# Mutations at the interface of a nanobody with an Alcaligenaceae UPF0125 protein

The surface that the nanobody covers on UPF0125 protein FMZ60_06590, from Alcaligenaceae, consists mostly of loops, bordered by a short helix and a strand. It mixes exposed backbone with hydrophobic and charged side chains. All structures and outcomes described here are computed, and none is an experimental measurement.

Target sequence: MRPSQGLIAVLVCHAPTDAPPWQQHLEVAAGTTAGQALAASDFAVRFPGRDPWQDGVGIHGNMVGPAQLLKADDRIEIYRSLVFDPMESRRRRAAHRQRKNPDRKP

Starting nanobody: QVQLQESGGGLVEAGGSLRLSCLGSGLFGDFNLFGWFRQAPGKEREFVASIRSTGASTNYADSVKGRFTISRDNAKNTVYLQMSSLKPEDTAVYYCAGVYDAFDLVWGQGTQVTVSS

Backbone model:
Amino acid sequence: MRPSQGLIAVLVCHAPTDAPPWQQHLEVAAGTTAGQALAASDFAVRFPGRDPWQDGVGIHGNMVGPAQLLKADDRIEIYRSLVFDPMESRRRRAAHRQRKNPDRKP
Amino acid sequence: QVQLQESGGGLVEAGGSLRLSCLGSGLFGDFNLFGWFRQAPGKEREFVASIRSTGASTNYADSVKGRFTISRDNAKNTVYLQMSSLKPEDTAVYYCAGVYDAFDLVWGQGTQVTVSS
Repeated sequence: MRPSQGLIAVLVCHAPTDAPPWQQHLEVAAGTTAGQALAASDFAVRFPGRDPWQDGVGIHGNMVGPAQLLKADDRIEIYRSLVFDPMESRRRRAAHRQRKNPDRKP
Repeated sequence: QVQLQESGGGLVEAGGSLRLSCLGSGLFGDFNLFGWFRQAPGKEREFVASIRSTGASTNYADSVKGRFTISRDNAKNTVYLQMSSLKPEDTAVYYCAGVYDAFDLVWGQGTQVTVSS
């Protein structure tokens, strides 16, 4: 017997490039889809202007669409799409070589 | 450099078949998940299919189940999308995607598929 009939616990996760990782525990009705759970989460408030379905969403190492039915203890990962900008990519590569690994082996 | 390069798009008749390829260079072995997405004119990009790097697990959008098959060939560093029973509604730019280090999704440049009625 489960004390909270019809509710399942799920976890929503996102690790943005320029901010600390975010996660949110949710309790949702049994039969809730991934799309419904993300809509009920704080994602839109914390990451305005982003649509997770444009970036890719995974559950247990598989990509899923918004209609995917959730199971208890599912972990929903919202991926970060790498921003491709030729000028920004050039700047990042130069900075990365200098800042993240200055002790390069000869 | 990490690069994904799609090929195999083109014009095809309704009911026909096409096979898309996604060649990964450099870091192919570091991806843990590959996927295909598509974007039709005036619509948002949508998930089509995914395959784990091991090949053991696949997933498909409902709109393509039974018609599309995702697969991979480790020896060629390539992921495929076999499309069959194509419909005009499948007309879109198709993007290959790969996920590495569990968080980062890298996109290809896209290949156009046009299905004539």

Numbering is sequential along each chain and follows no antibody scheme. Each mutant is built on, and compared with, the working design, meaning the highest-ranked sequence so far.

## The CDRs around the target's Met63 and Tyr79

The first mutant has serine in place of Arg52, leucine in place of Val99 and phenylalanine in place of Leu105. Arg52, in CDR2, rests on the target's Gly61. The other two, in CDR3, lie against the target's Tyr79, and Leu105 also forms backbone hydrogen bonds with its Arg80 and Leu82. The mutant ranks far lower and has no reliable modelled pose. Enlarging both side chains beside Tyr79 may crowd it, although the loss of Arg52 could also matter.

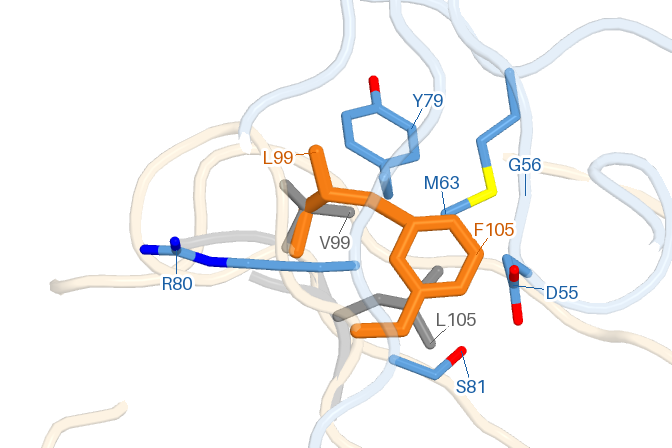
Phenylalanine in place of Leu105 and leucine in place of Val99, overlaid on the earlier pose near the target's Met63 and Tyr79, with old side chains gray, new ones orange and target residues blue. Throughout, dashed lines are the polar contacts of just the one model drawn; a bond that most other predictions lack is treated as absent in the text.

A single mutation in CDR1 puts phenylalanine in place of Leu33, which lies across the target's Gly61, Asn62 and Met63. This is a much poorer predicted binder, and its position on the target is uncertain. Both side chains are hydrophobic, so the likely difficulty is fitting a rigid ring against this loop.

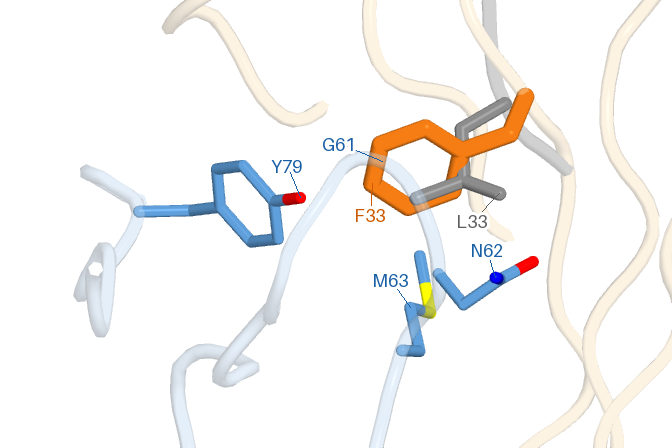
Phenylalanine in place of Leu33, overlaid on the earlier pose beside the target's Gly61, Asn62 and Met63.

Next come leucine in place of Val99, tryptophan in place of Asp104 and glutamine in place of Leu105. Val99 and Leu105 contact the target's Tyr79, while Asp104 forms a salt bridge with its Arg80 and touches Leu82. The combination ranks far lower, without a dependable pose. It removes a complementary charge and puts a polar group in a hydrophobic contact, either of which could be costly.

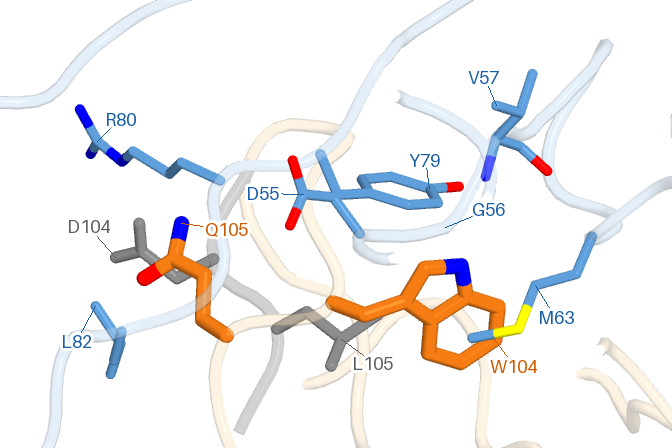
Glutamine in place of Leu105 and tryptophan in place of Asp104, overlaid on the earlier pose near the target's Tyr79, Arg80 and Leu82.

Another mutant carries only leucine in place of Gly35, a CDR1 residue that just grazes the target's Met63. It ranks far below the working design and cannot be placed with confidence. Glycine probably leaves room for the methionine, or for neighbouring nanobody side chains, that leucine would take up.

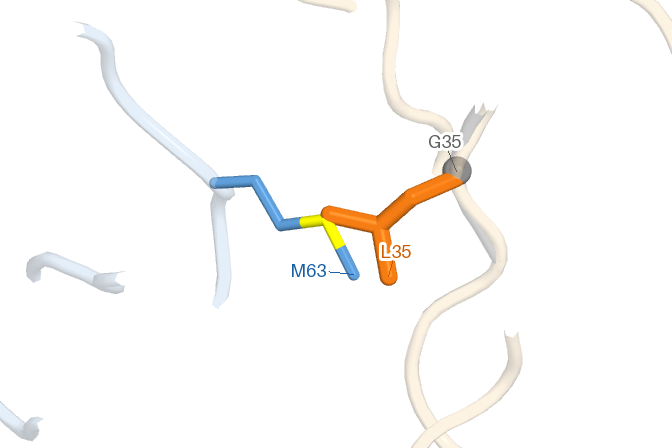
Leucine in place of Gly35, overlaid on the earlier pose beside the target's Met63.

## CDR3 and neighbouring loops near the target's Arg80

Lysine in place of Gly35 is combined with arginine in place of Tyr100 and phenylalanine in place of Asp104. Gly35 and Tyr100 lightly touch the target's Met63 and Leu82, respectively, and Asp104 pairs with its Arg80. The result is a far poorer predicted binder with no settled pose. Crowding at position 35 would fit both substitutions there, but the lost salt bridge and added positive charge are other candidates.

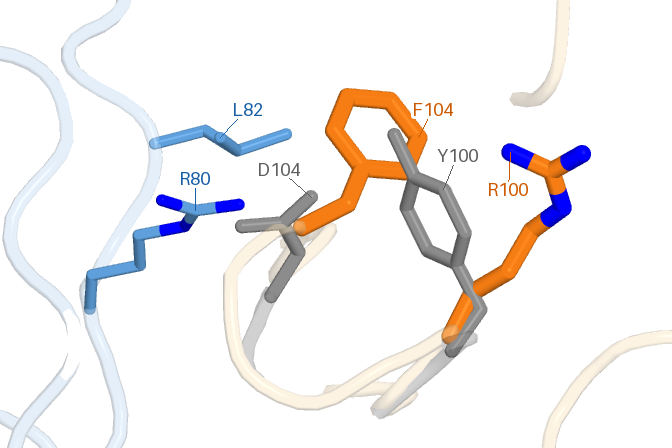
Phenylalanine in place of Asp104 and arginine in place of Tyr100, overlaid on the earlier pose near the target's Arg80 and Leu82.

The following mutant has glutamate in place of Leu33, isoleucine in place of Leu105 and proline in place of Val106. Leu33 covers the target's Gly61 to Met63, Leu105 meets its Tyr79 and the backbone of Arg80 and Leu82, and Val106 leans on Leu82. It ranks much lower, and no trustworthy pose emerges. Proline may distort the backbone pairing, and glutamate may be hard to bury beside Met63.

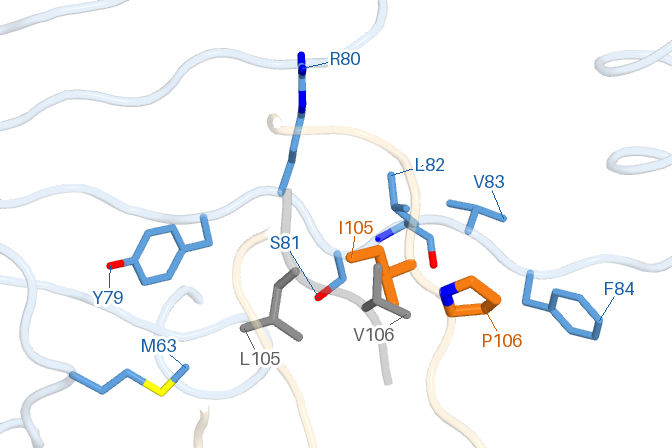
Isoleucine in place of Leu105 and proline in place of Val106, overlaid on the earlier pose along the target's Tyr79 to Phe84.

Methionine in place of Arg52, asparagine in place of Ser57 and proline in place of Ala102 alter CDR2 and CDR3 together. Arg52 contacts the target's Gly61, Ser57 hydrogen-bonds to its Asn62, and Ala102 brushes Glu77 and Tyr79. This mutant also ranks far lower, with an unresolved binding position. Disturbed polar contacts in CDR2 or a stiffened CDR3 could account for it.

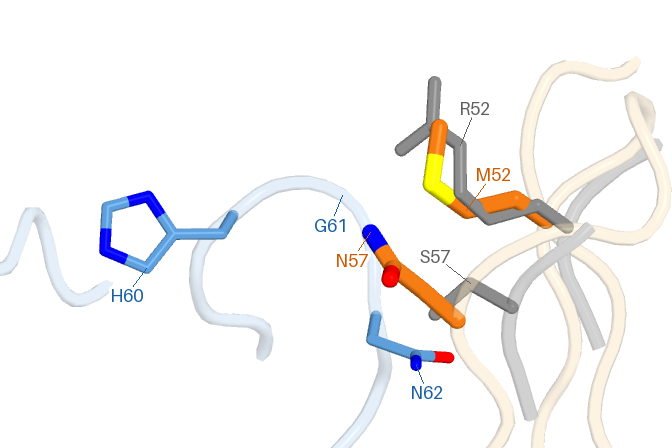
Methionine in place of Arg52 and asparagine in place of Ser57, with the target's His60, Gly61 and Asn62.

Serine in place of Gly29 accompanies leucine in place of Phe103 and arginine in place of Asp104. Gly29 has no lasting target contact. Phe103 lies on the target's Ala15 and Glu77 and pairs with the backbone of Arg80, whose side chain meets Asp104. The mutant is a much poorer predicted binder and lacks a credible pose. Setting arginine opposite arginine is a plausible cause, though it is not tested alone.

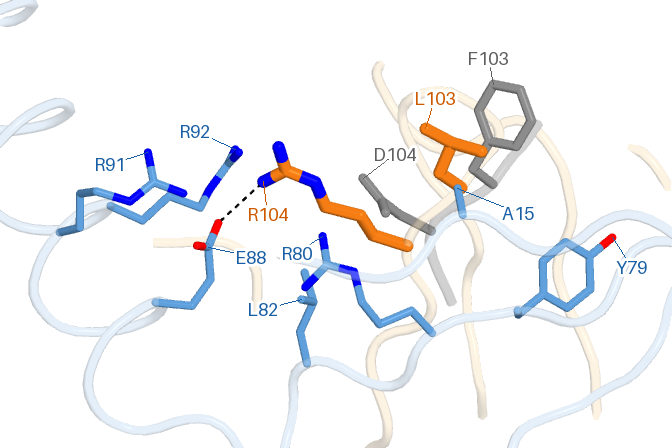
Leucine in place of Phe103 and arginine in place of Asp104, with the target's Ala15, Tyr79, Arg80 and Leu82.

The next set is tyrosine in place of Ser57, serine in place of Phe103 and leucine in place of Val106. The original residues contact the target at Asn62, at Ala15, Glu77 and Arg80, and at Leu82, respectively. It ranks lower, again with an uncertain pose. Tyrosine may be too large to keep the hydrogen bond to Asn62, and serine gives up hydrophobic surface at position 103.

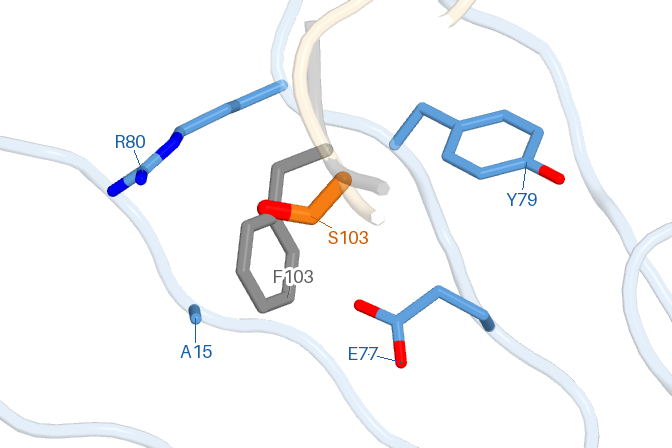
Serine in place of Phe103, with the target's Ala15, Glu77, Tyr79 and Arg80.

Alanine in place of Leu33 is joined by leucine in place of Phe103 and glutamate in place of Asp104. Leu33 covers the target's Gly61 to Met63, Phe103 meets its Ala15, Glu77 and Arg80, and Asp104 bridges to Arg80. This mutant ranks higher and becomes the working design.

Ala33 only skims the loop, while the nanobody's Ser50, Arg52 and Ser57 gain contacts with the target's Asn62. Leu103 keeps the backbone pairing and lies against Arg80, and Glu104 preserves the salt bridge. A smaller residue at 33 may let CDR2 settle closer, but no single mutation can be credited. Leu103 also appears in a much lower-ranked mutant, so its company evidently matters.

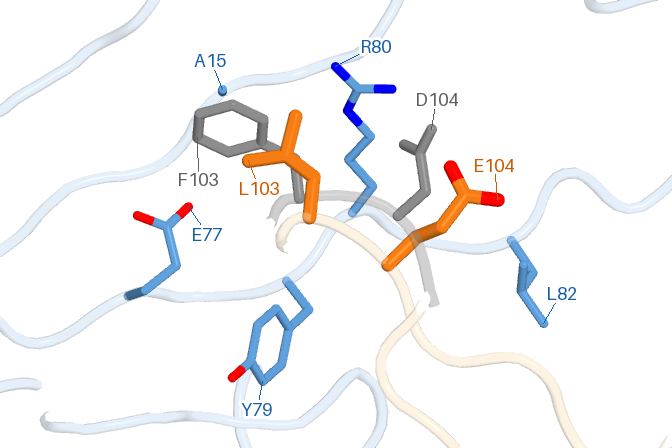
Leucine in place of Phe103 and glutamate in place of Asp104, with the target's Ala15, Glu77, Tyr79, Arg80 and Leu82.

## CDR1, CDR2 and the rim of the interface

The new working design receives alanine in place of Ser50, lysine in place of Arg52 and alanine in place of Leu105. Ser50 hydrogen-bonds to the target's Asn62 and Met63 backbone, Arg52 lies on its Gly61 and Asn62, and Leu105 contacts Met63 and Tyr79. The mutant ranks far lower. Lys52 reaches the target's His60 backbone, but Ala50 cannot make the serine's hydrogen bonds and Ala105 no longer reaches Met63. Weaker polar and hydrophobic contact around Met63 probably outweighs the gain.

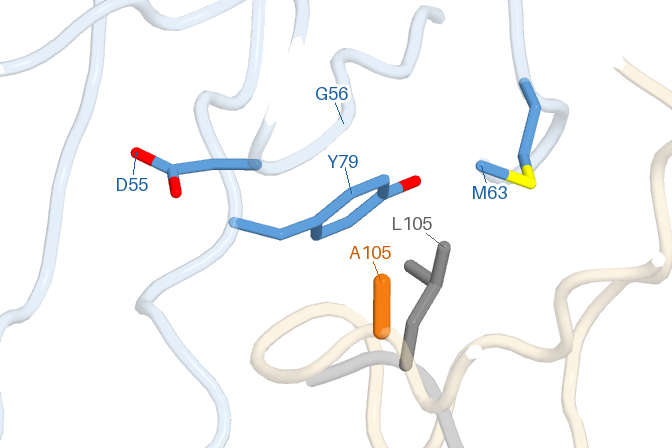
Alanine in place of Leu105, with the target's Asp55, Gly56, Met63 and Tyr79.

The sole mutation in the next mutant is leucine in place of Phe31, a CDR1 residue with no persistent target contact. It is a better predicted binder and is carried forward. Leu31 also stays clear of the target, yet the nanobody's Ala102 gains a backbone hydrogen bond to the target's Arg80, and Leu103 now meets Glu77 and Tyr79. The effect appears indirect, perhaps through the way CDR1 supports CDR3.

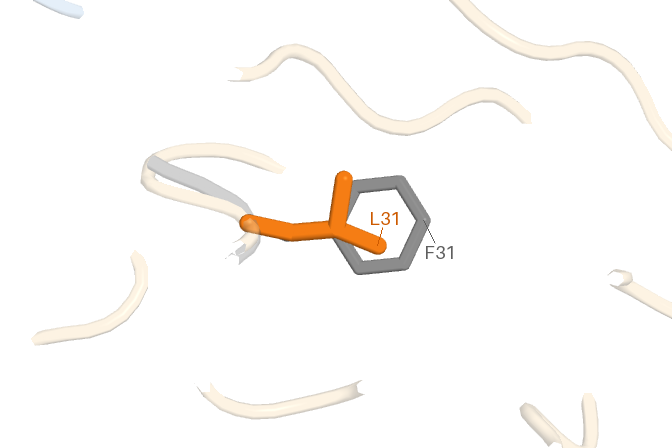
Leucine in place of Phe31, with the previous nanobody overlaid on the new pose and no target residue near enough to draw.

Serine in place of Asp30, leucine in place of Ala33 and glutamine in place of Arg52 follow. Asp30 makes no regular contact, Ala33 skims the target's Gly61 to Met63, and Arg52 rests on its Gly61 and Asn62. The ranking is much lower. Leu33 presses on the loop again and Gln52 bonds to the Gly61 backbone, but the nanobody's Ser50 and Ser57 lose hydrogen bonds to Asn62. This fits the idea that bulk at 33 holds CDR2 away, although Gln52 could contribute.

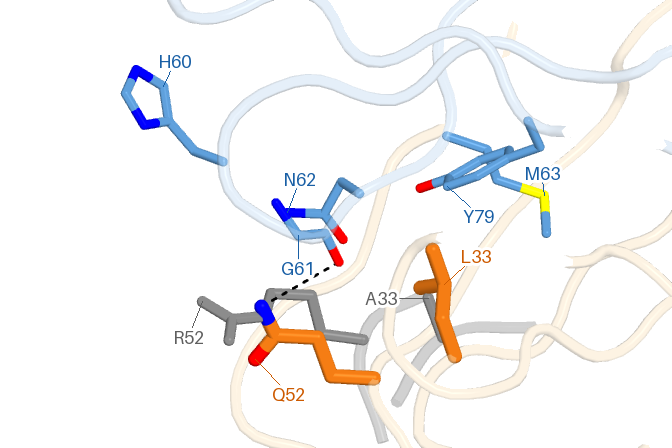
Leucine in place of Ala33 and glutamine in place of Arg52, with the target's His60 to Met63 and Tyr79.

Another mutant has aspartate in place of Ala56, leucine in place of Tyr100 and glycine in place of Ala102. Ala56 lies away from the target, Tyr100 touches the target's Leu82, and the Ala102 backbone bonds to its Arg80. It ranks higher, and all three mutations enter the working design.

Asp56 and Leu100 make no steady contact, and Gly102 only brushes the target's Glu77 and Tyr79. The nanobody's Arg52 gains a hydrogen bond to the His60 backbone, Leu103 shifts from Glu77 and Tyr79 onto Arg80, and Leu105 loses its backbone pairing with Leu82. These mixed changes do not clearly explain the improvement.

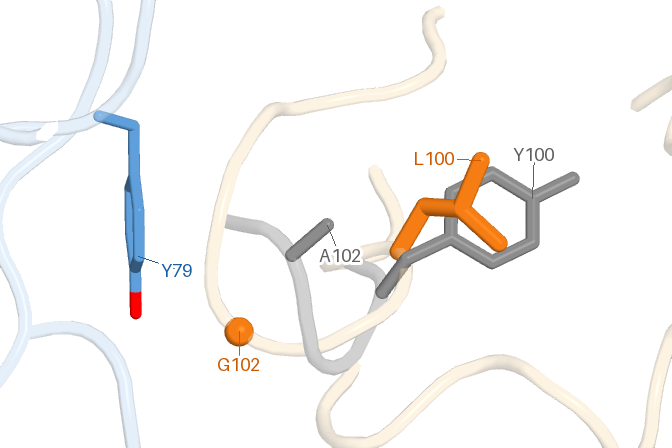
Glycine in place of Ala102 and leucine in place of Tyr100 near the target's Tyr79, with the previous nanobody overlaid on the new pose.

## The target's Gly61 to Met63 loop and its Tyr79 and Arg80

Glycine in place of Ala33 is combined with tyrosine in place of Ser50 and tyrosine in place of Gly102. Ala33 grazes the target's Gly61 to Met63, Ser50 bonds to its Asn62 and Met63, and Gly102 sits near Glu77 and Tyr79. This is a far poorer predicted binder. The pose shifts, and neither Gly33 nor Tyr102 holds a contact. Tyr50 bonds to the Gly61 backbone instead, while the nanobody's Val99 leaves Met63. The large ring at 50 may push the partners out of register.

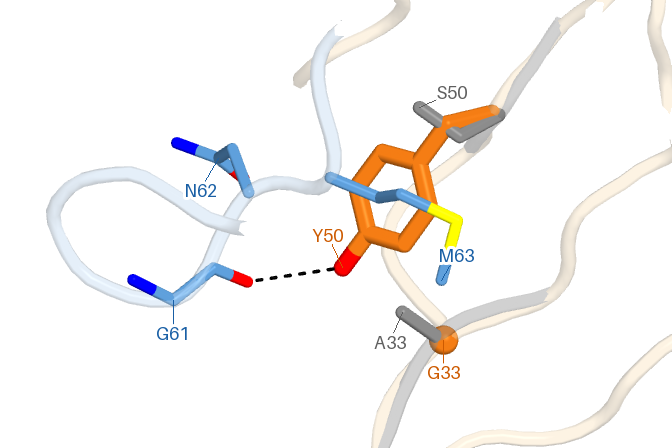
Tyrosine in place of Ser50 and glycine in place of Ala33 near the target's Gly61 to Met63, with the previous nanobody overlaid on the new pose.

The next mutations are glutamate in place of Asn32, aspartate in place of Asn59 and tyrosine in place of Val99. Asn32 lightly touches the target's Gly61, Asn59 bonds to its Met63 backbone, and Val99 contacts Met63 and Tyr79. The mutant ranks far lower and has no reliable pose. Aspartate lacks asparagine's hydrogen-bond donor, and tyrosine may overfill the space at 99.

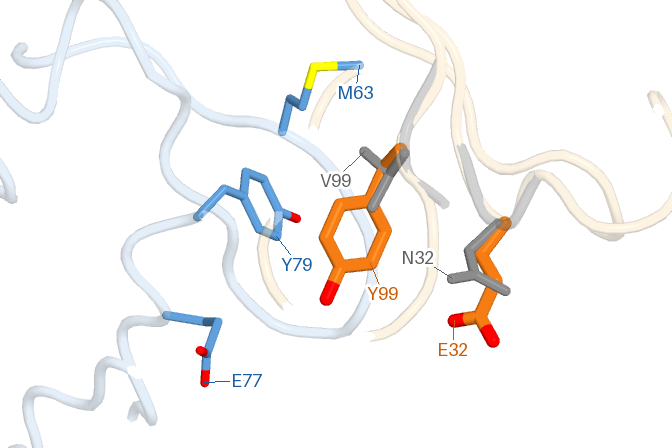
Tyrosine in place of Val99 and glutamate in place of Asn32, overlaid on the earlier pose near the target's Met63, Glu77 and Tyr79.

Glutamine in place of Leu103 is tested alone, at a residue that lies against the target's Arg80 and pairs with its backbone. It ranks lower. Gln103 keeps both interactions and adds a hydrogen bond to Arg80, and the nanobody's Glu104 regains its salt bridge, while Ser57 loses a bond to the target's Asn62. The contacts give no clear reason, though burying a polar amide may cost more than it returns.

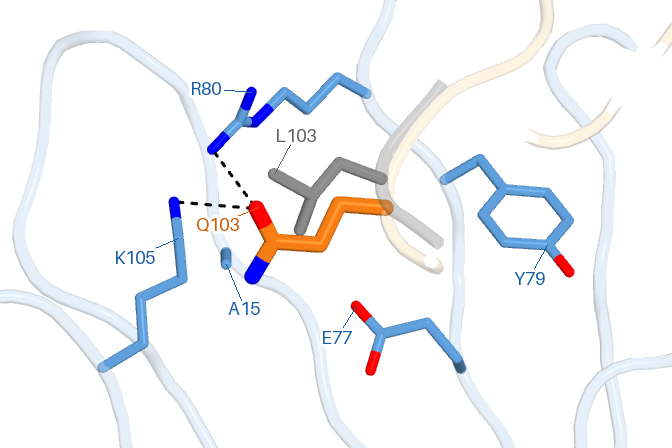
Glutamine in place of Leu103, with the target's Ala15, Glu77, Tyr79 and Arg80.

Asparagine in place of Ala33 comes with serine in place of Leu103 and leucine in place of Glu104. Ala33 skims the target's Gly61 to Met63, and the other two lie on its Arg80. The mutant is a much poorer predicted binder. Asn33 bonds to the Gly61 backbone, Ser103 bonds to Arg80, and Leu104 spreads over Arg80 to Leu82. However, the nanobody's Ser50 and Ser57 again lose bonds to Asn62. Added bulk at 33 and the missing acid at 104 are both plausible causes.

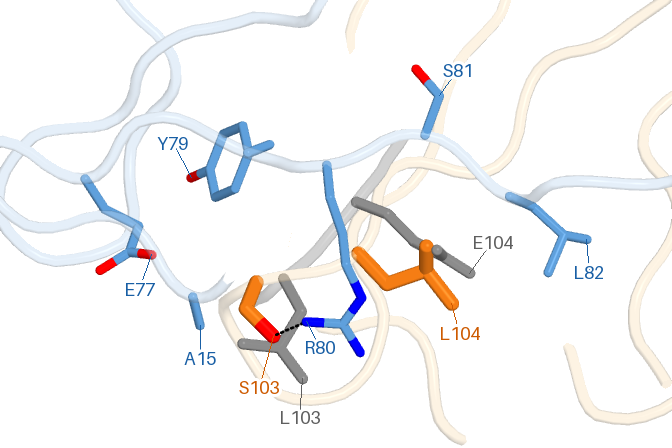
Leucine in place of Glu104 and serine in place of Leu103, with the target's Glu77 and Tyr79 to Leu82.

Phenylalanine in place of Val99 changes only a residue lying against the target's Met63 and Tyr79. The mutant ranks far lower and cannot be confidently positioned. Every larger residue tried at 99 occurs in a much lower-ranked mutant, which suggests a tight space.

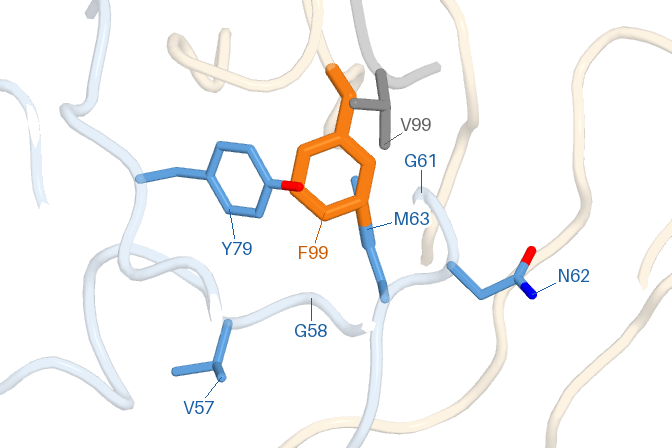
Phenylalanine in place of Val99, with the target's Gly61 to Met63 and Tyr79.

## The complete interface

The best design overall is the last working design, which carries Leu31, Ala33, Asp56, Leu100, Gly102, Leu103 and Glu104. It ranks far higher than the starting nanobody, and its interface is predicted with confidence.

Final nanobody: QVQLQESGGGLVEAGGSLRLSCLGSGLFGDLNAFGWFRQAPGKEREFVASIRSTGDSTNYADSVKGRFTISRDNAKNTVYLQMSSLKPEDTAVYYCAGVLDGLELVWGQGTQVTVSS

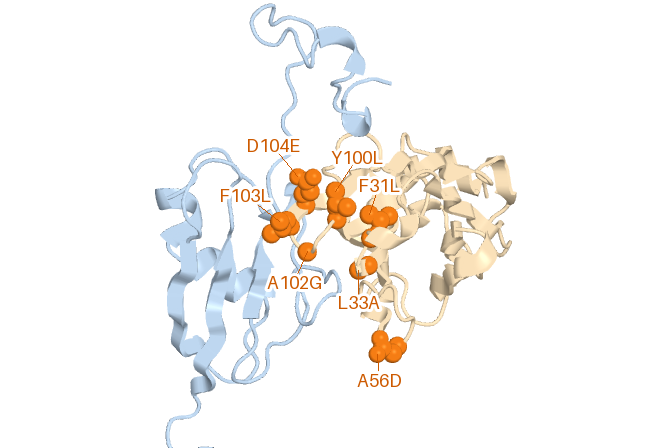
The whole final complex, with the target pale blue, the nanobody pale orange and side chains that differ from the start as orange spheres.

The predictions favor a close hydrophobic fit around the target's Met63. The nanobody's Phe37, Phe47, Val99 and Leu105 supply it, with the last two also covering Tyr79. Glycine at 35 and valine at 99 appear to leave the necessary room, and alanine is the residue at 33 in the highest-ranked designs.

Along the target's His60 to Met63, the modelled interface relies on hydrogen bonds from the nanobody's small Ser50 and Ser57, together with Arg52 and Asn59. Framework Arg45 adds bonds to the target's Gln54. At the target's Arg80, the predictions favor backbone pairing, leucine over glutamine at nanobody position 103, and an acidic residue at 104, although the final model shows Glu104 packing there without a salt bridge.

The predictions weigh against aromatic rings at nanobody positions 33 and 99 and against leucine at 35. Less directly, they disfavor losing the acid at 104 or trading the hydrogen bonds to the target's Asn62 for new contacts elsewhere.